The target is a protein from Candidatus Magnetobacterium casensis that contains a HicB-like antitoxin domain.

Its sequence, which may cover only one domain: MLLLKILAKQGIIAESRDYKVLMKLDGGEMREVILYPGEDGYWVVECPSLPGCVSQGKTKKEAIKNIKEAISCYIHALEEDNLPVPKEKFEVSVVVI

The binder is an antibody Fv that starts as: VH: EVQLVESGGGLVKPGGSLKLSCAASGFTFSYYNMSWVRQTPEKRLELVAHIGAVSGETYYPDTVKGRFTISRDNAKNTLYLQMSSLKSEDTAMYYCTRLLMGRLIFVYWGQGTTLTVSS VL: DIVMTQSHKFMSTSVGDRVSITCKASQDIGNDLAWYQQRPGQSPKLLIYSASSRNTGVPDRFTGSGSGTDFTFTISSVQAEDLAVYYCQQDYGNTATFGGGTKLEIK

Co-folded model of the target and the binder:
């Protein structure tokens, strides 16, 4: 209880273990994303299998819509440059510290 | 072949305004995060602004925040930098850059366009 | 702001020599460091990112090493076309700052 409150004040994700969402892309590929509240009333969402692929929205629904498009752009950019696309390994875990 | 061509530079008096353009080709412009980097007469390099591909999030260092606006037109494959309240310290070569996905790493650079702010 | 310091503004070398250029960050930046080459009259060119990863098409004589605060860029056998200014740049967090540059001159 106290540790969770301290971590949350420091911006560390230490809340519900249900922050993980499984995304289905337009080509049928699946990606895990992590959805959590930001400090300015926005929702932040990121795709751990694609380093630096982060988005946000005023609502959870908007944030999820935005990260889906960001993942698609990220993958298409890598493919366009003939760079390897990191595979989803389904290894994302949310832990309380 | 990735190409970035800047234009719109020139001589402007302090307090003036100027808009830079960067024409992009050889890649799908809407996929990539983009930025402006400037090089001063002393050869210092400084990030001026960057803009996201998807939701269009922008970033500005304090030195230009409130005076500069980065924007993009994905239909025209063009990046812009609107500059106002120009100061002598804004004198530089301005480069359009394409970023590495997920990073602030400047992978492709244009040839640059020169802004001179002088009385 | 994270200050990036390249302590030598100039370095003189000969073709075939091994040369190392240093860069120091004002705080721990992990491996979030890039190296750029700028030849006379040209735009900067990315050589190294993530401290040691070569960009596509960069010759293997260019290497980077280090982590934390102390970073080194090495040319294992200098070529005449390596006459340039070399910049380090951090991308730790949501910011980017450059070192002051080191000009490599060929004797």
């Amino acid at each position: 209880m106290l540790l969770l409150k301290i971590l949350a004040k420091q911006g560390i994700i230490a809340e519900s273990r249900d922050y993980k969402v499984l995304m289905k892309l337009d080509g049928g590929e699946m990606r895990e994303v992590i959805l959590y509240p930001g400090e300015d009333g926005y929702w932040v969402v990121e795709c751990p299998s694609l380093p630096g692929c982060v988005s946000q929205g005023k609502t959870k629904k908007e944030a999820i819509k935005n990260i889906k498009e960001a993942i698609s752009c990220y993958i298409h950019a890598l493919e366009e440059d003939n760079l390897p696309v990191p595979k989803e390994k389904f290894e994302v875990s949310v832990v309380v510290i | 072949e990735v190409q970035l061509v800047e234009s719109g530079g020139g001589l402007v008096k302090p307090g003036g305004s100027l808009k830079l353009s960067c024409a992009a080709s050889g890649f799908t412009f809407s996929y990539y995060n983009m930025s402006w980097v400037r090089q001063t007469p002393e050869k210092r390099l400084e990030l001026v602004a960057h803009i996201g591909a998807v939701s269009g999030e922008t970033y500005y260092p304090d030195t230009v925040k409130g005076r500069f606006t980065i924007s993009r037109d994905n239909a025209k494959n063009t990046l812009y930098l609107q500059m106002s309240s120009l100061k002598s310290e804004d004198t530089a070569m301005y480069y359009c850059t394409r970023l590495l996905m997920g990073r602030l790493i400047f992978v492709y650079w244009g040839q640059g366009t020169t802004l001179t702010v002088s009385s | 702001d994270i200050v990036m310091t390249q302590s030598h503004k100039f370095m003189s070398t000969s073709v075939g020599d091994r040369v190392s250029i240093t860069c120091k960050a004002s705080q721990d930046i992990g491996n979030d460091l890039a190296w750029y080459q700028q030849r006379p009259g040209q735009s900067p060119k990315l050589l190294i990112y993530s401290a040691s990863s070569r960009n596509t098409g960069v010759p293997d004589r260019f290497t980077g090493s280090g982590s934390g605060t102390d970073f080194t860029f090495t040319i294992s056998s200098v070529q005449a076309e390596d006459l340039a200014v070399y910049y380090c740049q951090q991308d730790y967090g949501n910011t980017a700052t450059f070192g002051g540059g080191t000009k490599l001159e060929i004797k």

The site centres on a helical stretch of the target from Asn66 to Asp81, alongside a strand (Val54 to Gln56) and loop residues including Pro51 and Gly52. Numbering runs sequentially along each chain and follows no antibody scheme. All structures here are computer models, and the effects on binding are predicted from them rather than measured.

What does heavy-chain M101T do, given that this CDR-H3 methionine rests against target Tyr74 and Ala77?

Predicted binding is improved, and the mutant becomes the working design. Threonine keeps the Tyr74 contact and meets target Leu78 in place of Ala77. A short, branched side chain may fit this patch of helix with less loss of freedom than flexible methionine.

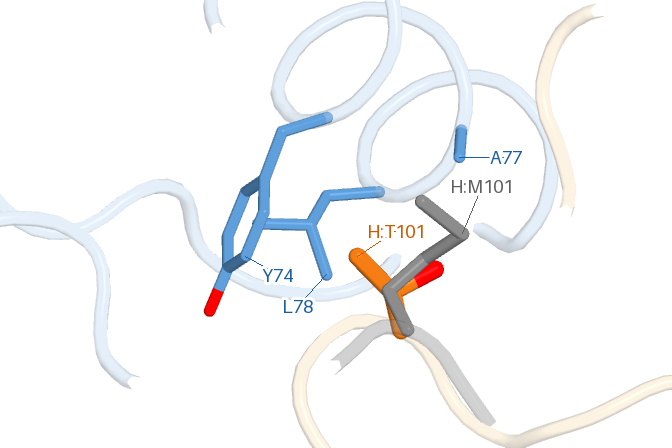
Heavy-chain M101T is shown with the old side chain in gray, the new one in orange, and target Tyr74, Ala77 and Leu78 in blue. The close-ups each come from a single predicted structure, whose polar contacts are dashed; the discussion ignores those that don't recur across predictions.

Does light-chain I29V matter, at a CDR-L1 position with no stable contact with the target?

Predicted binding is essentially unchanged, and the substitution is not kept. Valine makes no lasting contact either, which probably explains the indifference. Elsewhere, heavy-chain Glu57 loses its packing against target Gln56, at no evident cost.

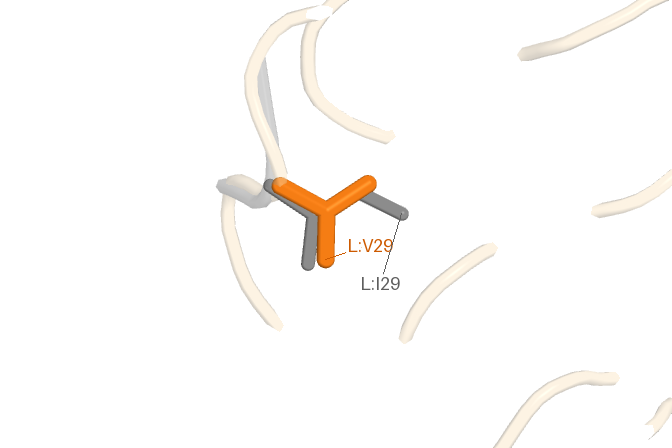
Light-chain I29V is shown with no target residue near enough to draw.

How does heavy-chain S30R+G56L fare, when Ser30 in CDR-H1 only grazes target Cys73 and Gly56 in CDR-H2 has no regular partner?

The pair is predicted to strengthen binding, and both substitutions are carried forward. Arg30 still only brushes Cys73, and Leu56 makes no consistent contact in this model. The contacts do not explain the gain, and neither substitution can be credited alone.

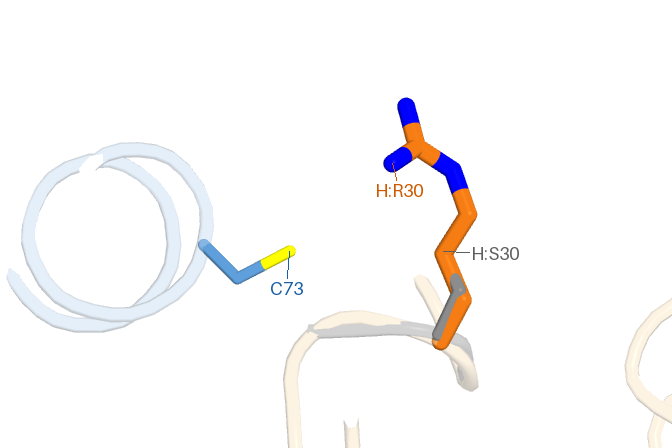
Heavy-chain S30R is shown beside target Cys73.

Heavy-chain Glu57, in CDR-H2, lies against Gln56 on the target's strand. What follows from E57L?

Predicted binding stays about level, so the working design keeps glutamate. Leucine packs against the same glutamine, suggesting that this contact needs a side chain of suitable size more than a charge.

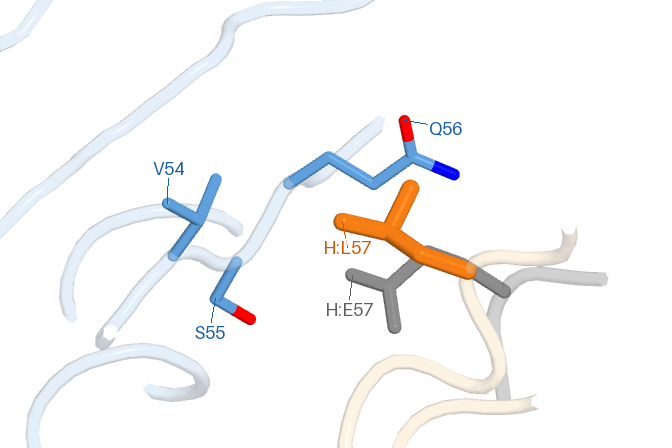
Heavy-chain E57L is shown with target Val54, Ser55 and Gln56.

What about heavy-chain F27S+S55G, where Phe27 in CDR-H1 skims target Glu80 and the CDR-H2 serine hydrogen-bonds to the target's own Ser55?

This mutant is more likely to bind, by the model, and becomes the working design. Ser27 remains marginal to Glu80, and Gly55 gives up the hydrogen bond. Nearby, heavy-chain Tyr31, Ala53 and Glu57 gain packing on target Glu80, Cys73 and Ser55 respectively, while heavy-chain Tyr32 loses its hydrogen bond to the backbone of target Ala77. Glycine may let CDR-H2 settle differently, although the two substitutions are not separated here.

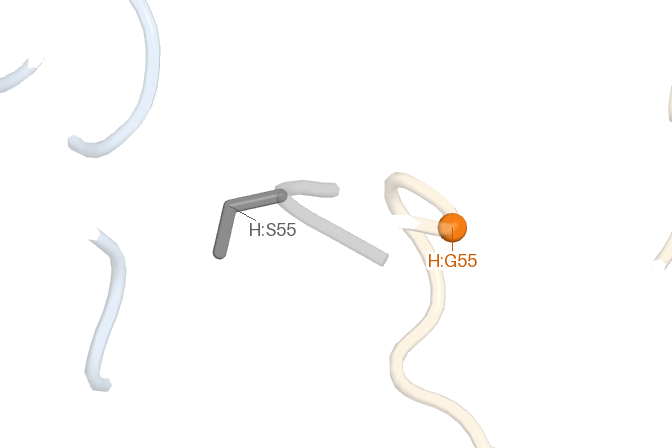
Heavy-chain S55G is shown with the old binder overlaid on the new pose and no target residue within drawing range.

Heavy-chain Tyr31 lies across target His76, Ala77 and Glu80, while Gly102 in CDR-H3 just reaches target Pro51, Gly52 and Tyr74. What happens with Y31N+G102W?

Predicted binding is sharply reduced, and the mutant is dropped. Asn31 contacts target Cys73 and Ala77, leaving His76 and Glu80, and Trp102 packs against Pro51 and Tyr74. Heavy-chain Thr28 also loses its hydrogen bonds to Glu80. Removing the ring at 31, adding bulk at 102, or both could loosen the hold of CDR-H1 on the helix.

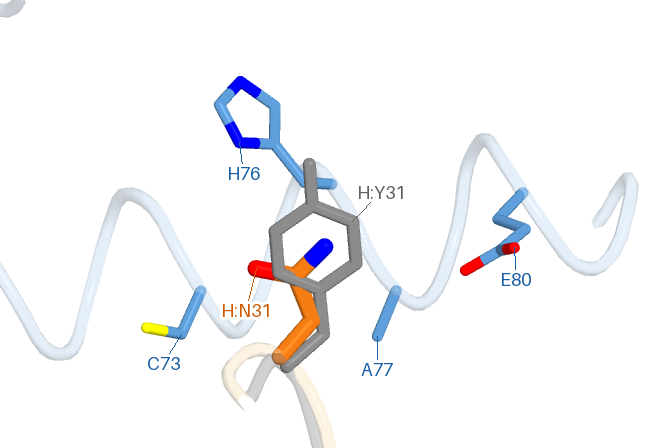
Heavy-chain Y31N is shown with target Cys73, His76, Ala77 and Glu80.

Heavy-chain Glu57 now sits against target Val54 and Ser55 and hydrogen-bonds to the latter. How does E57F compare?

It is predicted to weaken binding and is not adopted. Phenylalanine touches target Val54 and Gln56, but neither the packing nor the hydrogen bond with Ser55 survives. The rigid ring may fit poorly along this strand.

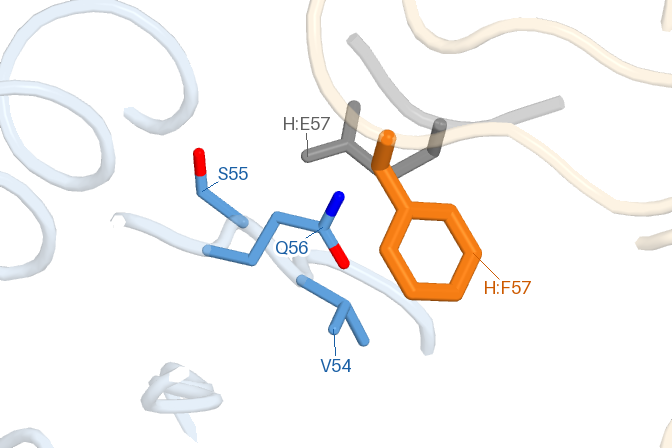
Heavy-chain E57F is shown against target Val54, Ser55 and Gln56.

What is the effect of heavy-chain A53Y+T101E, with Ala53 in CDR-H2 touching target Cys73, and Thr101 now touching target Tyr74, Ala77 and Leu78?

The mutant is less likely to bind, by the model, and is set aside. Tyr53 reaches target Ala70 as well as Cys73. Glu101 keeps the threonine's partners but brings a negative charge close to target Asp81. Heavy-chain Tyr32 loses its hold on Asp81, and heavy-chain Val54 no longer meets Ala70. Charge repulsion and crowding by the new ring are both plausible causes.

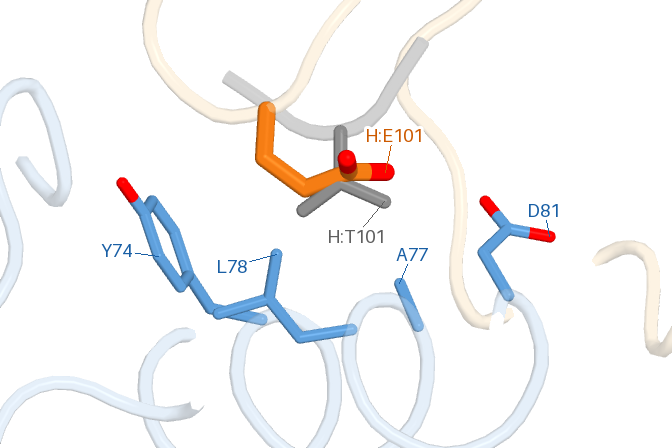
Heavy-chain T101E is shown with target Tyr74, Ala77, Leu78 and Asp81.

How does heavy-chain E57L behave in the present working design, where the glutamate contacts target Val54 and hydrogen-bonds to target Ser55?

Again predicted binding hardly moves, and glutamate stays. Leucine cannot form the hydrogen bond but lies along target Val54, Ser55 and Gln56. That wider packing may compensate, which suggests that phenylalanine's difficulty involves its shape as well as the missing bond.

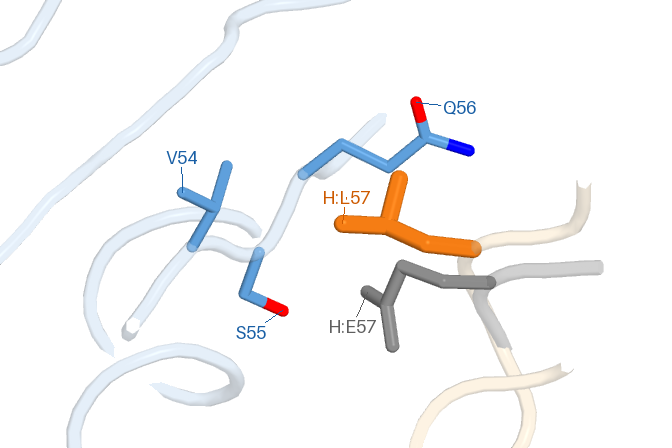
Heavy-chain E57L is shown alongside target Val54, Ser55 and Gln56.

Heavy-chain Ser27 lightly touches target Glu80, and heavy-chain Leu56 has come to rest on target Asn66. What does restoring the starting residues with S27F+L56G do?

It leaves predicted binding about the same, so the working design retains Ser27 and Leu56. Phe27 only skims Glu80, and Gly56 loses Asn66. Heavy-chain Tyr32 regains its hydrogen bond to the backbone of target Ala77, while heavy-chain Tyr31 and Thr101 lose packing on Glu80 and Ala77 respectively. The earlier gains may therefore owe more to S30R and S55G, though neither is tested alone.

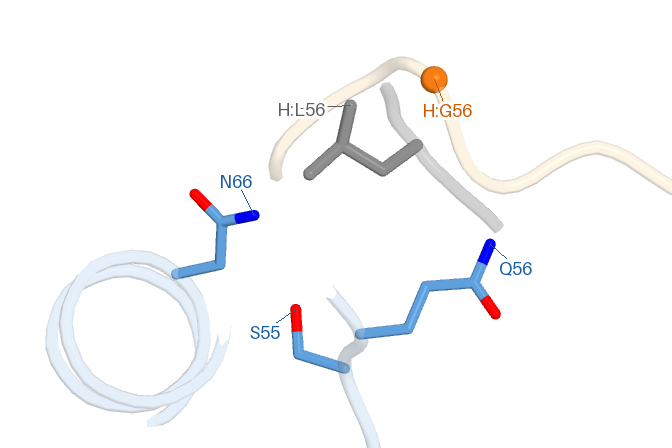
Heavy-chain L56G is shown with target Ser55, Gln56 and Asn66.

What comes of heavy-chain Y31D+T101I, replacing the tyrosine on target His76, Ala77 and Glu80 and the threonine on target Tyr74, Ala77 and Leu78?

The pair is predicted to weaken binding greatly and is discarded. Ile101 keeps the same partners, whereas Asp31 contacts target Cys73 and Ala77 and places its charge near Glu80. A new hydrogen bond from the heavy-chain Leu56 backbone to target Gln56 does not make up the difference. The lost ring and the repulsion make position 31 the likelier cause, without clearing isoleucine.

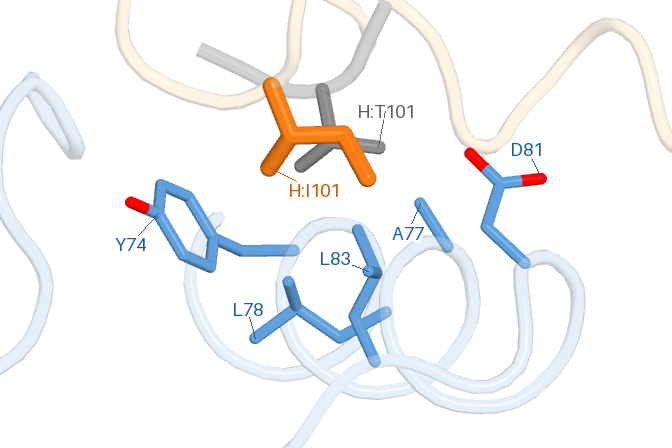
Heavy-chain T101I is shown with target Tyr74, Ala77, Leu78, Asp81 and Leu83.

Where does heavy-chain Y31N+G102Y lead, given Tyr31's packing on target His76, Ala77 and Glu80 and Gly102's faint contact with target Pro51, Gly52 and Tyr74?

By the model, this mutant is far less likely to bind, and the working design stands. Asn31 again shifts to target Cys73 and Ala77, Tyr102 leans on Pro51 and Tyr74, and heavy-chain Thr28 loses some of its hydrogen bonding to Glu80. As with tryptophan, the added ring either fails to offset the loss of Tyr31 or does harm itself.

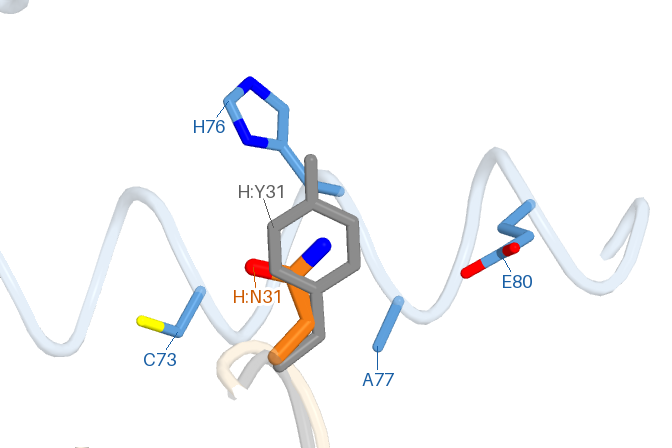
Heavy-chain Y31N is shown near target Cys73, His76, Ala77 and Glu80.

What if the same helix-bound tyrosine and lightly touching glycine are instead changed by heavy-chain Y31R+G102S?

Predicted binding is much reduced, and neither substitution is kept. The model finds no reliable placement for the antibody, so there are no contacts to interpret. Arginine might seem a natural partner for target Glu80, but this pairing shows no sign of such a benefit.

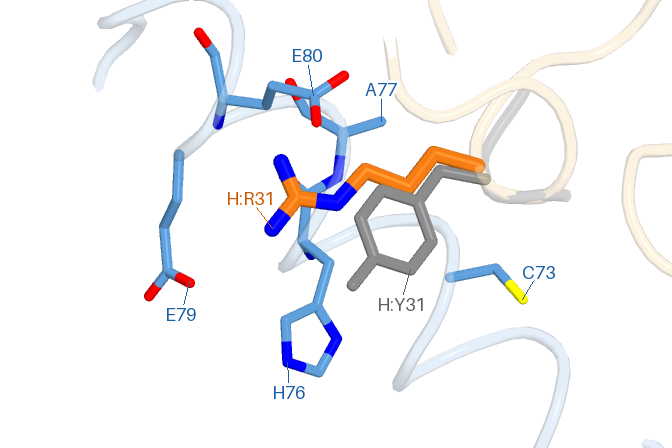
Heavy-chain Y31R is shown overlaid on the earlier design's pose, with target Cys73, His76, Ala77, Glu79 and Glu80.

Heavy-chain Leu104, in CDR-H3, has no persistent contact with the target. How does the model respond to L104I?

Predicted binding is effectively unchanged, and leucine remains. Isoleucine also stays out of contact, so this exchange of similar hydrophobic side chains probably has little to act on.

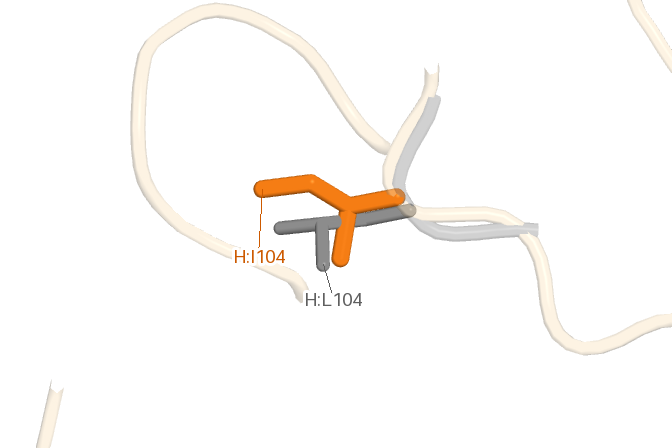
Heavy-chain L104I is shown with no target residue close enough to include.

Heavy-chain Thr28 hydrogen-bonds to target Glu80 through its backbone and side chain, and heavy-chain Gly102 grazes target Pro51, Gly52 and Tyr74. What does T28E+G102I bring?

It brings a large fall in predicted binding, and the mutant is rejected. No trustworthy pose emerges, so any explanation is tentative. Glutamate would remove the threonine hydroxyl and could repel Glu80, while isoleucine might crowd the target or distort a turn that depends on glycine.

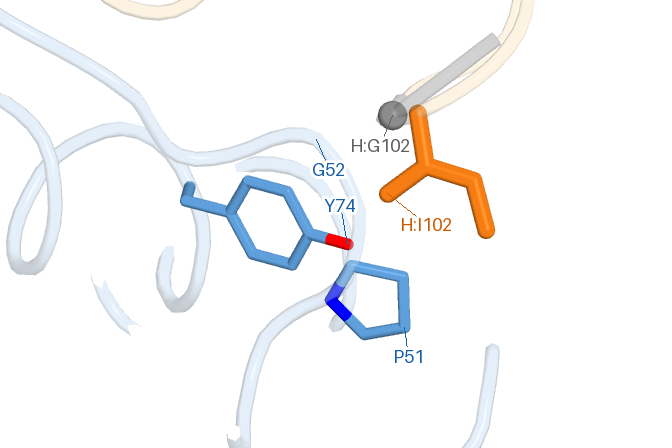
Heavy-chain G102I is shown with target Pro51, Gly52 and Tyr74.

The best design overall carries heavy-chain F27S+S30R+S55G+G56L+M101T and the original light chain. Its predicted binding is greatly improved over the start, and its interface is modelled with confidence.

Its sequence: VH: EVQLVESGGGLVKPGGSLKLSCAASGSTFRYYNMSWVRQTPEKRLELVAHIGAVGLETYYPDTVKGRFTISRDNAKNTLYLQMSSLKSEDTAMYYCTRLLTGRLIFVYWGQGTTLTVSS VL: DIVMTQSHKFMSTSVGDRVSITCKASQDIGNDLAWYQQRPGQSPKLLIYSASSRNTGVPDRFTGSGSGTDFTFTISSVQAEDLAVYYCQQDYGNTATFGGGTKLEIK

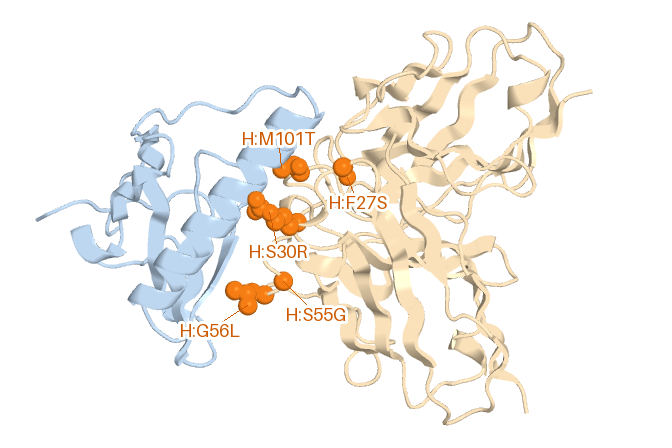
The whole final complex is shown with the target in pale blue, the binder in pale orange, and side chains that differ from the start as orange spheres.

The predictions favor a binder that grips the target helix through its heavy chain. Heavy-chain Thr28 and Tyr32 hydrogen-bond to target Glu80, while target Asp81 takes a hydrogen bond from Tyr32 and a salt bridge from heavy-chain Arg98. Heavy-chain Tyr31 spreads its ring over target His76, Ala77 and Glu80, and a compact, uncharged threonine at heavy-chain 101 suits target Tyr74, Ala77 and Leu78. In CDR-H2, the small hydrophobic Ala53 and Val54 cover target Glu69, Ala70 and Cys73. Glycine is accommodated at heavy-chain 55, Leu56's contact with target Asn66 appears dispensable, and heavy-chain 57 accepts glutamate or leucine more readily than phenylalanine.

The predictions argue against acidic residues at heavy-chain 28, 31 and 101, which face target Glu80 or Asp81, and against replacing heavy-chain Tyr31 or enlarging heavy-chain Ala53 or Gly102. Each of these cautions rests on paired substitutions, so the share of any single position remains uncertain.